The target is a DUF3263 domain-containing protein from Mycobacteriaceae.

Target sequence: MLLQERETTMHLDWYDRGILTFVLGCATGAEPSNDASLAQFGITTPRVMRRFDAVLDAVRSHQFPLDDADLTLVHQAVDYRDHMPRTG

Starting binder sequence: GFSKKEKELLYDLFVELMEALSEITDENEEEGIKKLVKIVKKFAKKEKISPLDILDKMFFLGYEEGSSMNEAMDNMSDKKKKLIIKLFKALDQ

Here is the predicted structure of the unmutated complex.
């Protein structure tokens, strides 16, 4: 594709792309351990999951014009979140 | 979204962090990380929120209309990315 089809295509930053990929790499229905979250991102799992949710909510609410790779990642992450057990 | 004043403050934080990151070498990394921590804590104190929270807010500025921060973040070297992770670790007490 030689021509730009969208003027305002946005990208997830590397940190958020990493967060989504990291959570998706966990076993189905599981959250990452605090040790893994600290090793990979320097923050605890509750903060990782809070950022994960916030990114997905921002993409849905603002309908960012993300490129295809990031849209695929977000779609996978939304699907993962929809199948997570709820606490409480 | 962010208020106009919040956008200006978060962008100033980003600029200060990027400038300080560019000064970090293998020889001064420990001191460089301490400088990054000081910068984040300075801005967090102004906003009366935690250092981790203001850093989270800064990263979200990249998704606001007209922001070029995400492209700058994507072009960041692997070394700088690792330094950012070390900054998060230093702030998470």
């Amino acid at each position: 594709m030689l021509l730009q089809e969208r003027e305002t295509t946005m990208h997830l930053d590397w940190y958020d792309r990493g967060i989504l990929t990291f959570v998706l790499g966990c076993a189905t229905g599981a959250e990452p351990s605090n040790d893994a979250s600290l090793a990979q991102f320097g923050i605890t799992t509750p903060r990782v999951m809070r950022r994960f949710d916030a990114v997905l909510d921002a993409v849905r609410s603002h309908q960012f014009p993300l490129d295809d790779a990031d849209l695929t990642l977000v779609h996978q992450a939304v699907d993962y979140r929809d199948h997570m057990p709820r606490t409480g | 979204g962010f208020s106009k004043k919040e956008k200006e403050l978060l962008y100033d934080l980003f600029v200060e962090l990027m400038e300080a990151l560019s000064e970090i070498t293998d020889e001064n990394e420990e001191e460089g990380i301490k400088k990054l921590v000081k910068i984040v804590k300075k801005f967090a104190k102004k906003e009366k929120i935690s250092p981790l929270d203001i850093l989270d807010k800064m990263f979200f500025l990249g998704y606001e209309e007209g922001s070029s921060m995400n492209e700058a973040m994507d072009n960041m070297s692997d070394k700088k990315k690792k330094l950012i992770i070390k900054l998060f670790k230093a702030l998470d007490q």

All structures and binding outcomes described here were computed, and none was measured.

The p.Ile84Ser variant was predicted to bind the target worse than the starting design. Ile84, in the binder's fourth helix, had rested against target Trp14. Serine still touched that ring, but binder Met73 lost its contact with it. A small polar side chain probably covered the broad indole less well than a branched hydrocarbon.

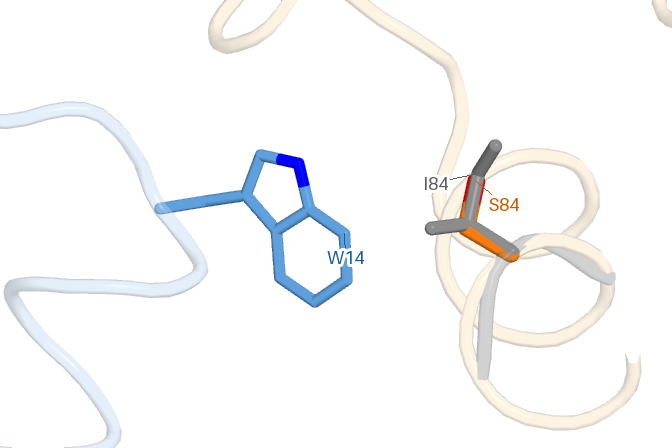
The p.Ile84Ser mutation beside target Trp14, with the old side chain gray, the new one orange and target residues blue. Throughout, dashed lines are the polar contacts of just the one model drawn; some don't hold up in repeat predictions, and the text doesn't count them.

For p.Tyr63Phe, the computed result was a loss in binding relative to the running best, still the starting design. Tyr63, in the binder's third helix, had packed against target Leu12, Asp16 and Phe64 and hydrogen-bonded to Asp16 and the Asp13 backbone. The variant could not be placed reliably on the target. Since phenylalanine lacks only the hydroxyl, those hydrogen bonds probably mattered.

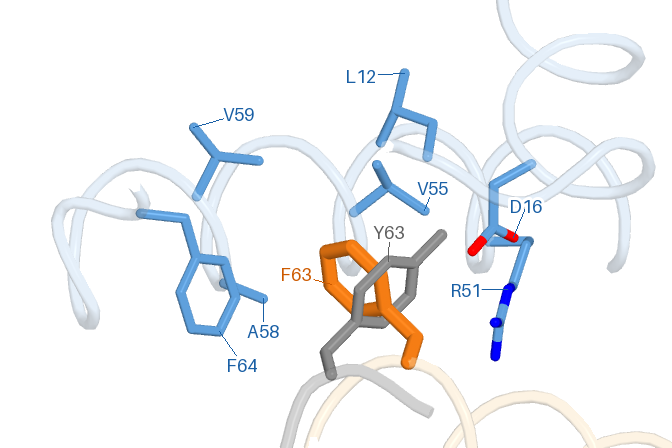
Position 63 in p.Tyr63Phe, with target residues including Leu12, Asp16 and Phe64.

The p.Lys81Met variant showed greatly reduced predicted binding, and its docking was uncertain. Lys81, in the binder's fourth helix, had lain against target Trp14. Methionine is similarly long and flexible but uncharged, which suggested that the positive charge contributed, perhaps through attraction to the face of the indole.

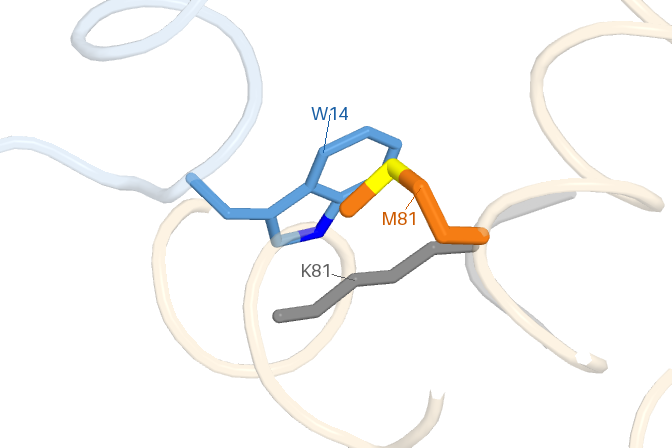
The p.Lys81Met variant laid onto the earlier design's pose, next to target Trp14.

With p.Lys81Tyr, modelled affinity fell far below that of the running best. An aromatic ring might in principle stack on target Trp14, but no dependable binding arrangement emerged. Tyrosine apparently could not replace a flexible, positively charged side chain here.

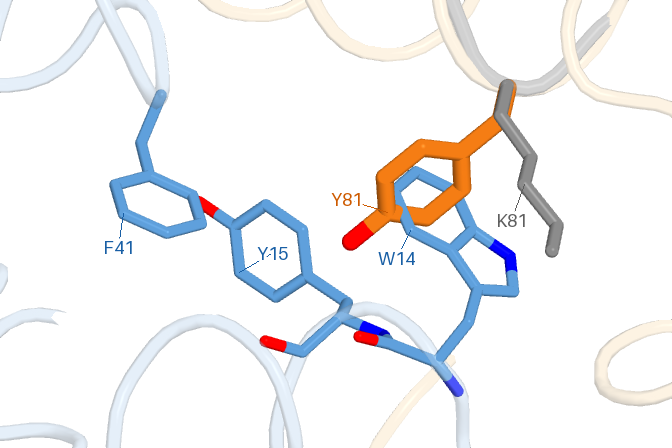
The p.Lys81Tyr variant superimposed on the earlier design's pose, with target Trp14, Tyr15 and Phe41.

The p.Lys81Asp variant was expected to bind much worse, and it too lacked a trustworthy model of the complex. Aspartate shortened the side chain and reversed its charge, both plausible drawbacks beside the electron-rich ring of target Trp14.

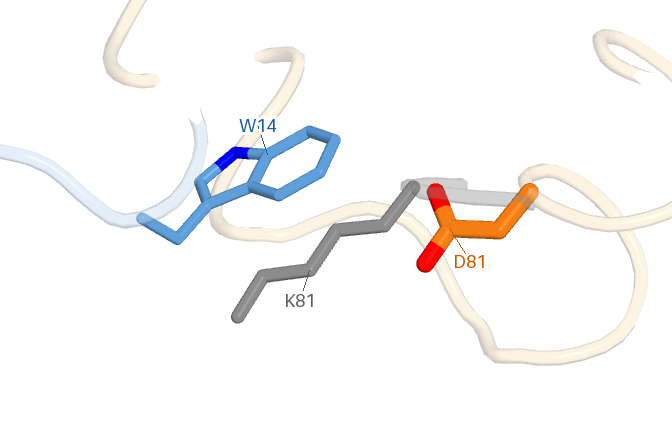
The p.Lys81Asp mutation near target Trp14.

For p.Tyr63Gln, the prediction was a large loss in binding, with no clear placement on the target. Glutamine can form hydrogen bonds, but it has no ring to lay against target Leu12 and Phe64. Taken with the phenylalanine result, this suggested that the site needed both ring and hydroxyl.

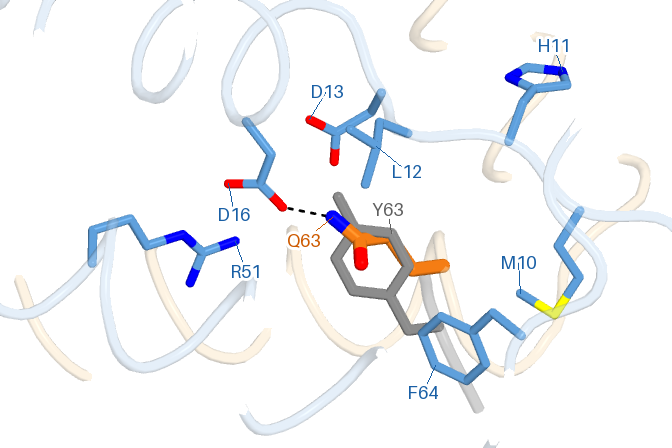
The p.Tyr63Gln mutation among target residues including Leu12, Asp13, Asp16 and Phe64.

The p.Tyr63Arg/p.Asp74Tyr/p.Ile84Trp variant showed sharply reduced binding in the prediction. It removed the binder's tyrosine, gave up the salt bridge from binder Asp74 to target Arg17, and put a bulkier residue beside target Trp14. The resulting complex was too uncertain to interpret, and the loss could not be assigned to any one mutation.

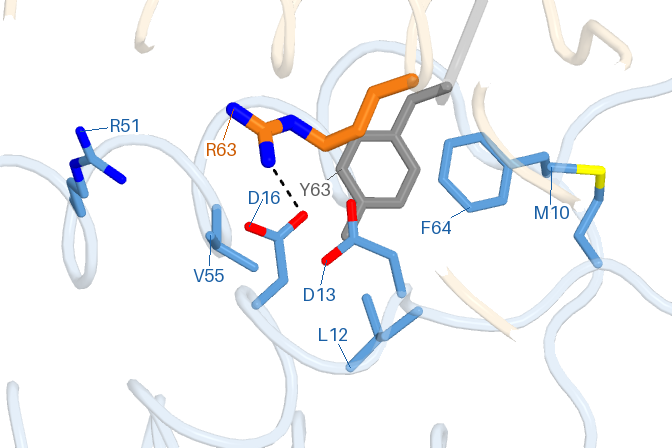
The p.Tyr63Arg mutation of this variant, with target residues including Leu12, Asp13 and Asp16.

With p.Ile85Asp, predicted affinity was greatly lowered. Ile85, in the binder's fourth helix, had nestled among target Trp14, Tyr15 and Phe41. The variant found no convincing position, probably because burying a carboxylate among aromatic rings costs it water without supplying a counter-charge.

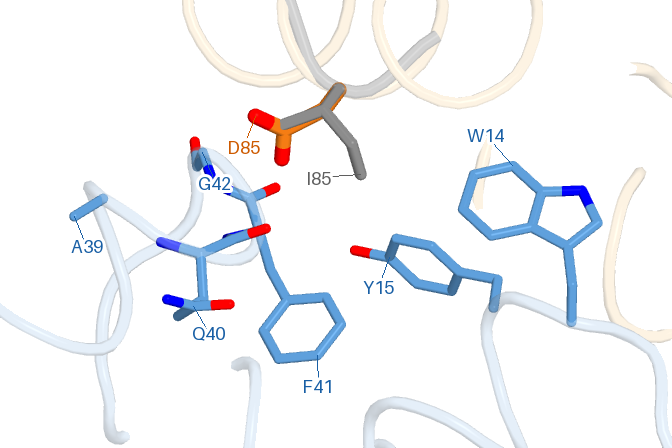
The p.Ile85Asp variant laid onto the earlier design's pose, by target Trp14, Tyr15 and Phe41.

The p.Tyr63Asp variant was predicted to bind worse, and its orientation on the target was unresolved. Aspartate lacked the ring and would have brought negative charge toward target Asp13 and Asp16. None of these mutations was kept, so the starting design remained the running best.

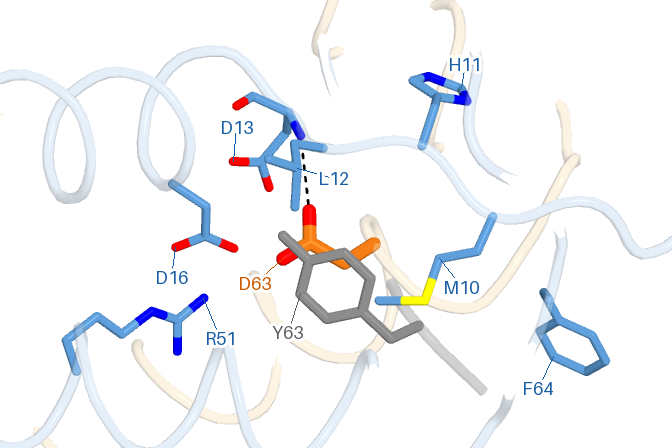
The p.Tyr63Asp mutation, with target residues including Leu12, Asp13 and Asp16.

For p.Gly62Arg, the computed result was a gain in binding over the running best. Gly62, in the binder's third helix, had only grazed target Met10, whereas arginine packed against target Asp13 and formed a salt bridge with it. Binder Phe59 also reached target Trp14. The new charge pair apparently outweighed the loss of the binder's Asn70 hydrogen bond to the target His11 backbone, Met73 packing on target Trp14 and Asp74 salt bridge to target Arg17. This variant became the running best.

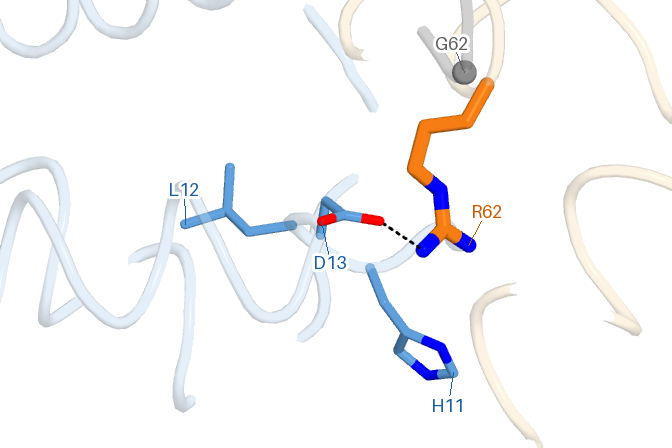
The p.Gly62Arg mutation beside target His11, Leu12 and Asp13.

The p.Phe60Asp/p.Met73Phe/p.Lys80Gln variant showed essentially unchanged predicted binding. In the binder's third helix, Phe60 had packed against target Arg51, Ala54 and Val55, and aspartate traded that for a salt bridge to Arg51. Binder Phe73 leaned on target Asp13, which methionine had merely brushed, while position 80 made no lasting contact with either side chain. Gains and losses may have cancelled, and the mutations were not carried forward.

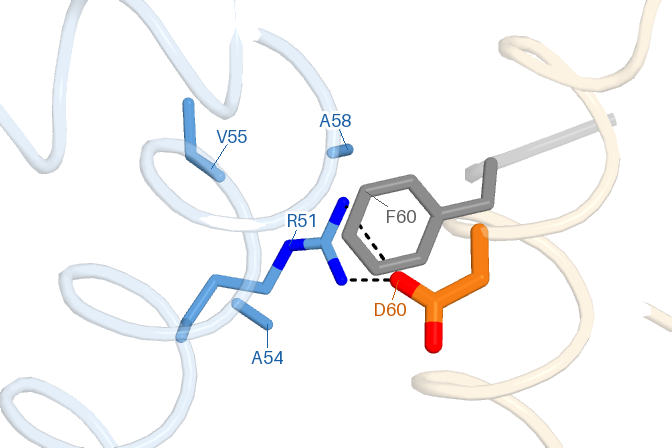
The p.Phe60Asp mutation of this variant, with target Arg51, Ala54, Val55 and Ala58.

With p.Phe88Tyr, modelled affinity was raised. Phe88, in the binder's fourth helix, had packed against target Tyr15 and Ile43. Tyrosine preserved that packing, extended it to target Gly42 and hydrogen-bonded to target Arg51. The hydroxyl probably helped by finding a polar partner at the edge of a nonpolar patch, even though binder Phe59 slipped away from target Trp14 and Tyr15. The mutation joined Arg62 in the running best.

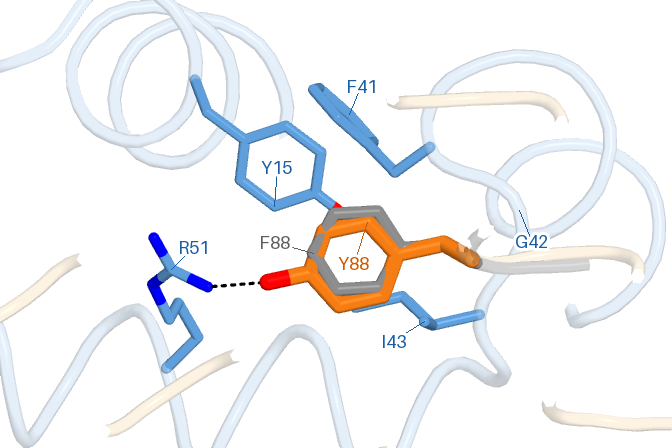
The p.Phe88Tyr mutation among target Tyr15, Gly42, Ile43 and Arg51.

The p.Tyr88Gln variant was expected to bind worse than the running best. Glutamine still packed against target Tyr15 and Ile43 and made hydrogen bonds to Tyr15 and the target Phe41 backbone. However, it lost tyrosine's contacts with target Gly42 and Arg51, and binder Tyr63 lost its bond to the target Asp13 backbone. In this setting the new bonds apparently did not make up the difference, and tyrosine stayed.

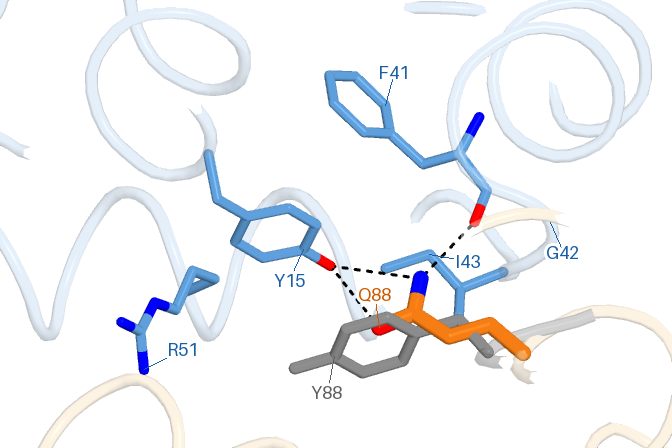
The p.Tyr88Gln mutation with target Tyr15, Phe41, Ile43 and Arg51.

For p.Asp92Gln, the prediction was a gain in binding. Asp92, near the binder's C-terminus, had only skimmed target Leu38, Gly42 and Thr44. Glutamine also came near target Ile43 and Arg47, but just as loosely, so the contacts did not explain the gain. The mutation was retained in the running best.

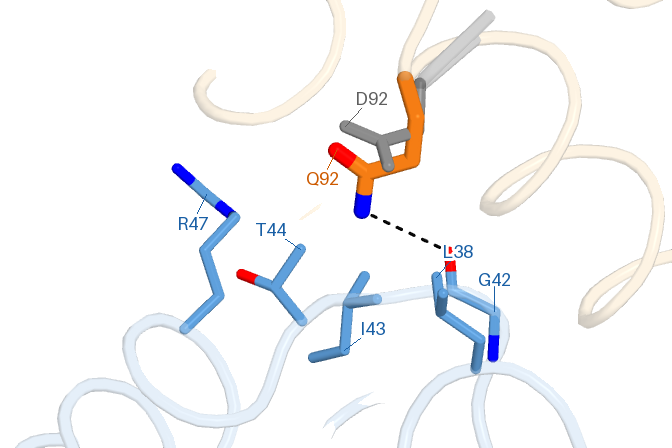
The p.Asp92Gln mutation near target Leu38, Gly42, Thr44 and Arg47.

The p.Tyr88Gln variant, now made with Gln92 present, showed reduced predicted binding. Glutamine at 88 again bonded to target Tyr15 and the Phe41 backbone while giving up Gly42 and Arg51. This time binder Asp56 also lost its salt bridge to target Arg47. As a lone mutation, it had fallen short of tyrosine in both backgrounds.

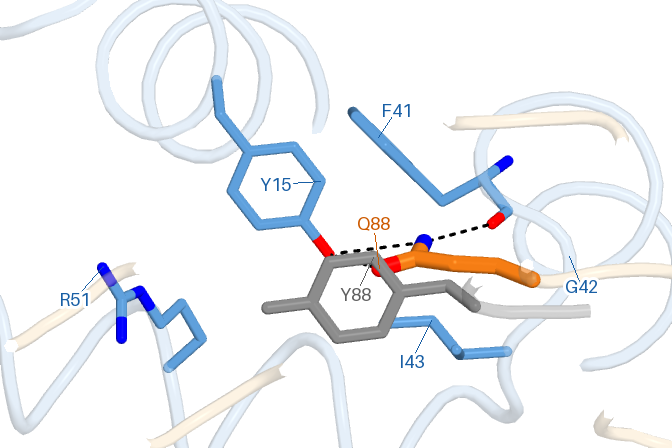
The p.Tyr88Gln mutation in the Gln92 background, with target Tyr15, Phe41, Ile43 and Arg51.

With p.Lys81Arg, computed affinity was neither appreciably raised nor lowered. Arginine lay against target Trp14 as lysine had. Set beside the methionine, tyrosine and aspartate results, this supported the inference that the position needed a long, positively charged side chain. The running best kept lysine.

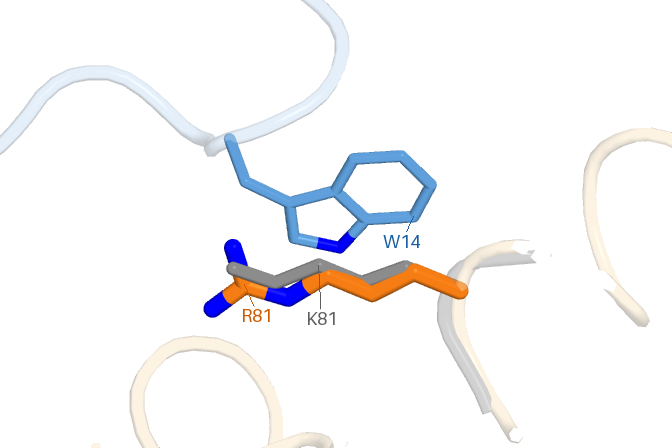
The p.Lys81Arg mutation against target Trp14.

The p.Phe60Asp/p.Tyr88Gln/p.Gln92Ser variant was predicted to bind better than the running best. The binder shifted on the target, and its Asp60 exchanged phenylalanine's packing for salt bridges to target Arg50 and Arg51. Binder Asp56 switched a salt bridge from target Arg47 to Arg50. Binder Gln88 bonded to target Tyr15 and the Phe41 backbone, now also packing against Gly42, and binder Ser92 hydrogen-bonded to the Gly42 backbone. Gln88 had lost ground alone and Asp60 had appeared in a neutral combination, so the gain may have depended on the mutations fitting the shifted position together. No single one could be credited, and all were kept.

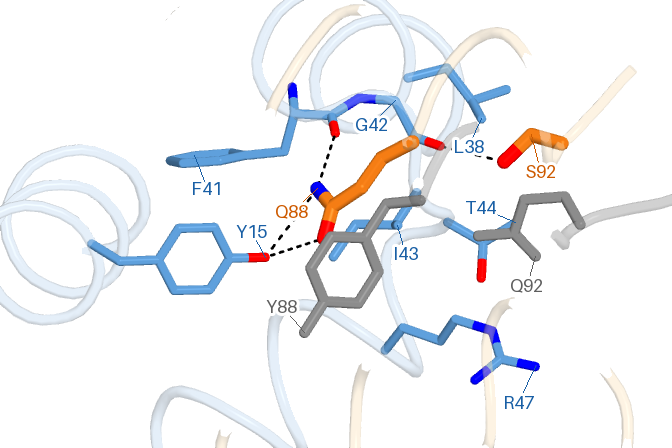
The p.Tyr88Gln and p.Gln92Ser mutations with target residues including Tyr15, Phe41, Gly42 and Ile43.

This last variant was the best overall, with a confidently modelled interface and far better predicted binding than the starting design. Its net changes were p.Phe60Asp/p.Gly62Arg/p.Phe88Gln/p.Asp92Ser.

Final binder sequence: GFSKKEKELLYDLFVELMEALSEITDENEEEGIKKLVKIVKKFAKKEKISPLDILDKMFDLRYEEGSSMNEAMDNMSDKKKKLIIKLQKALSQ

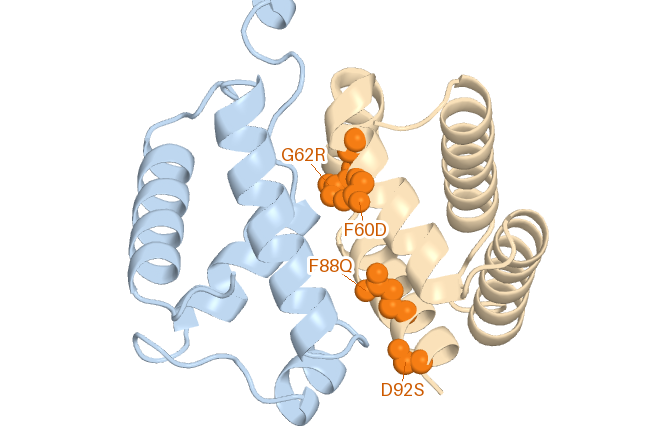
The whole final complex, with the target pale blue, the binder pale orange and side chains that differ from the start as orange spheres.

The predictions favored a binder that surrounded target Trp14 with a long cation at position 81 and hydrophobic side chains at 84 and 85. They favored tyrosine at binder position 63, offering both a ring and a hydrogen bond to target Asp16, and arginine at 62, paired with target Asp13 and Asp16. In the best model, aspartates at binder positions 53, 56 and 60 faced the target's Arg47, Arg50 and Arg51. Binder position 88 did best when it combined packing on target Tyr15 and Ile43 with hydrogen bonding, using tyrosine in the earlier designs or glutamine when accompanied by Asp60 and Ser92. The predictions disfavored replacing binder Tyr63, removing the positive charge at 81, or putting serine at 84 or aspartate at 85, against the target's aromatic cluster.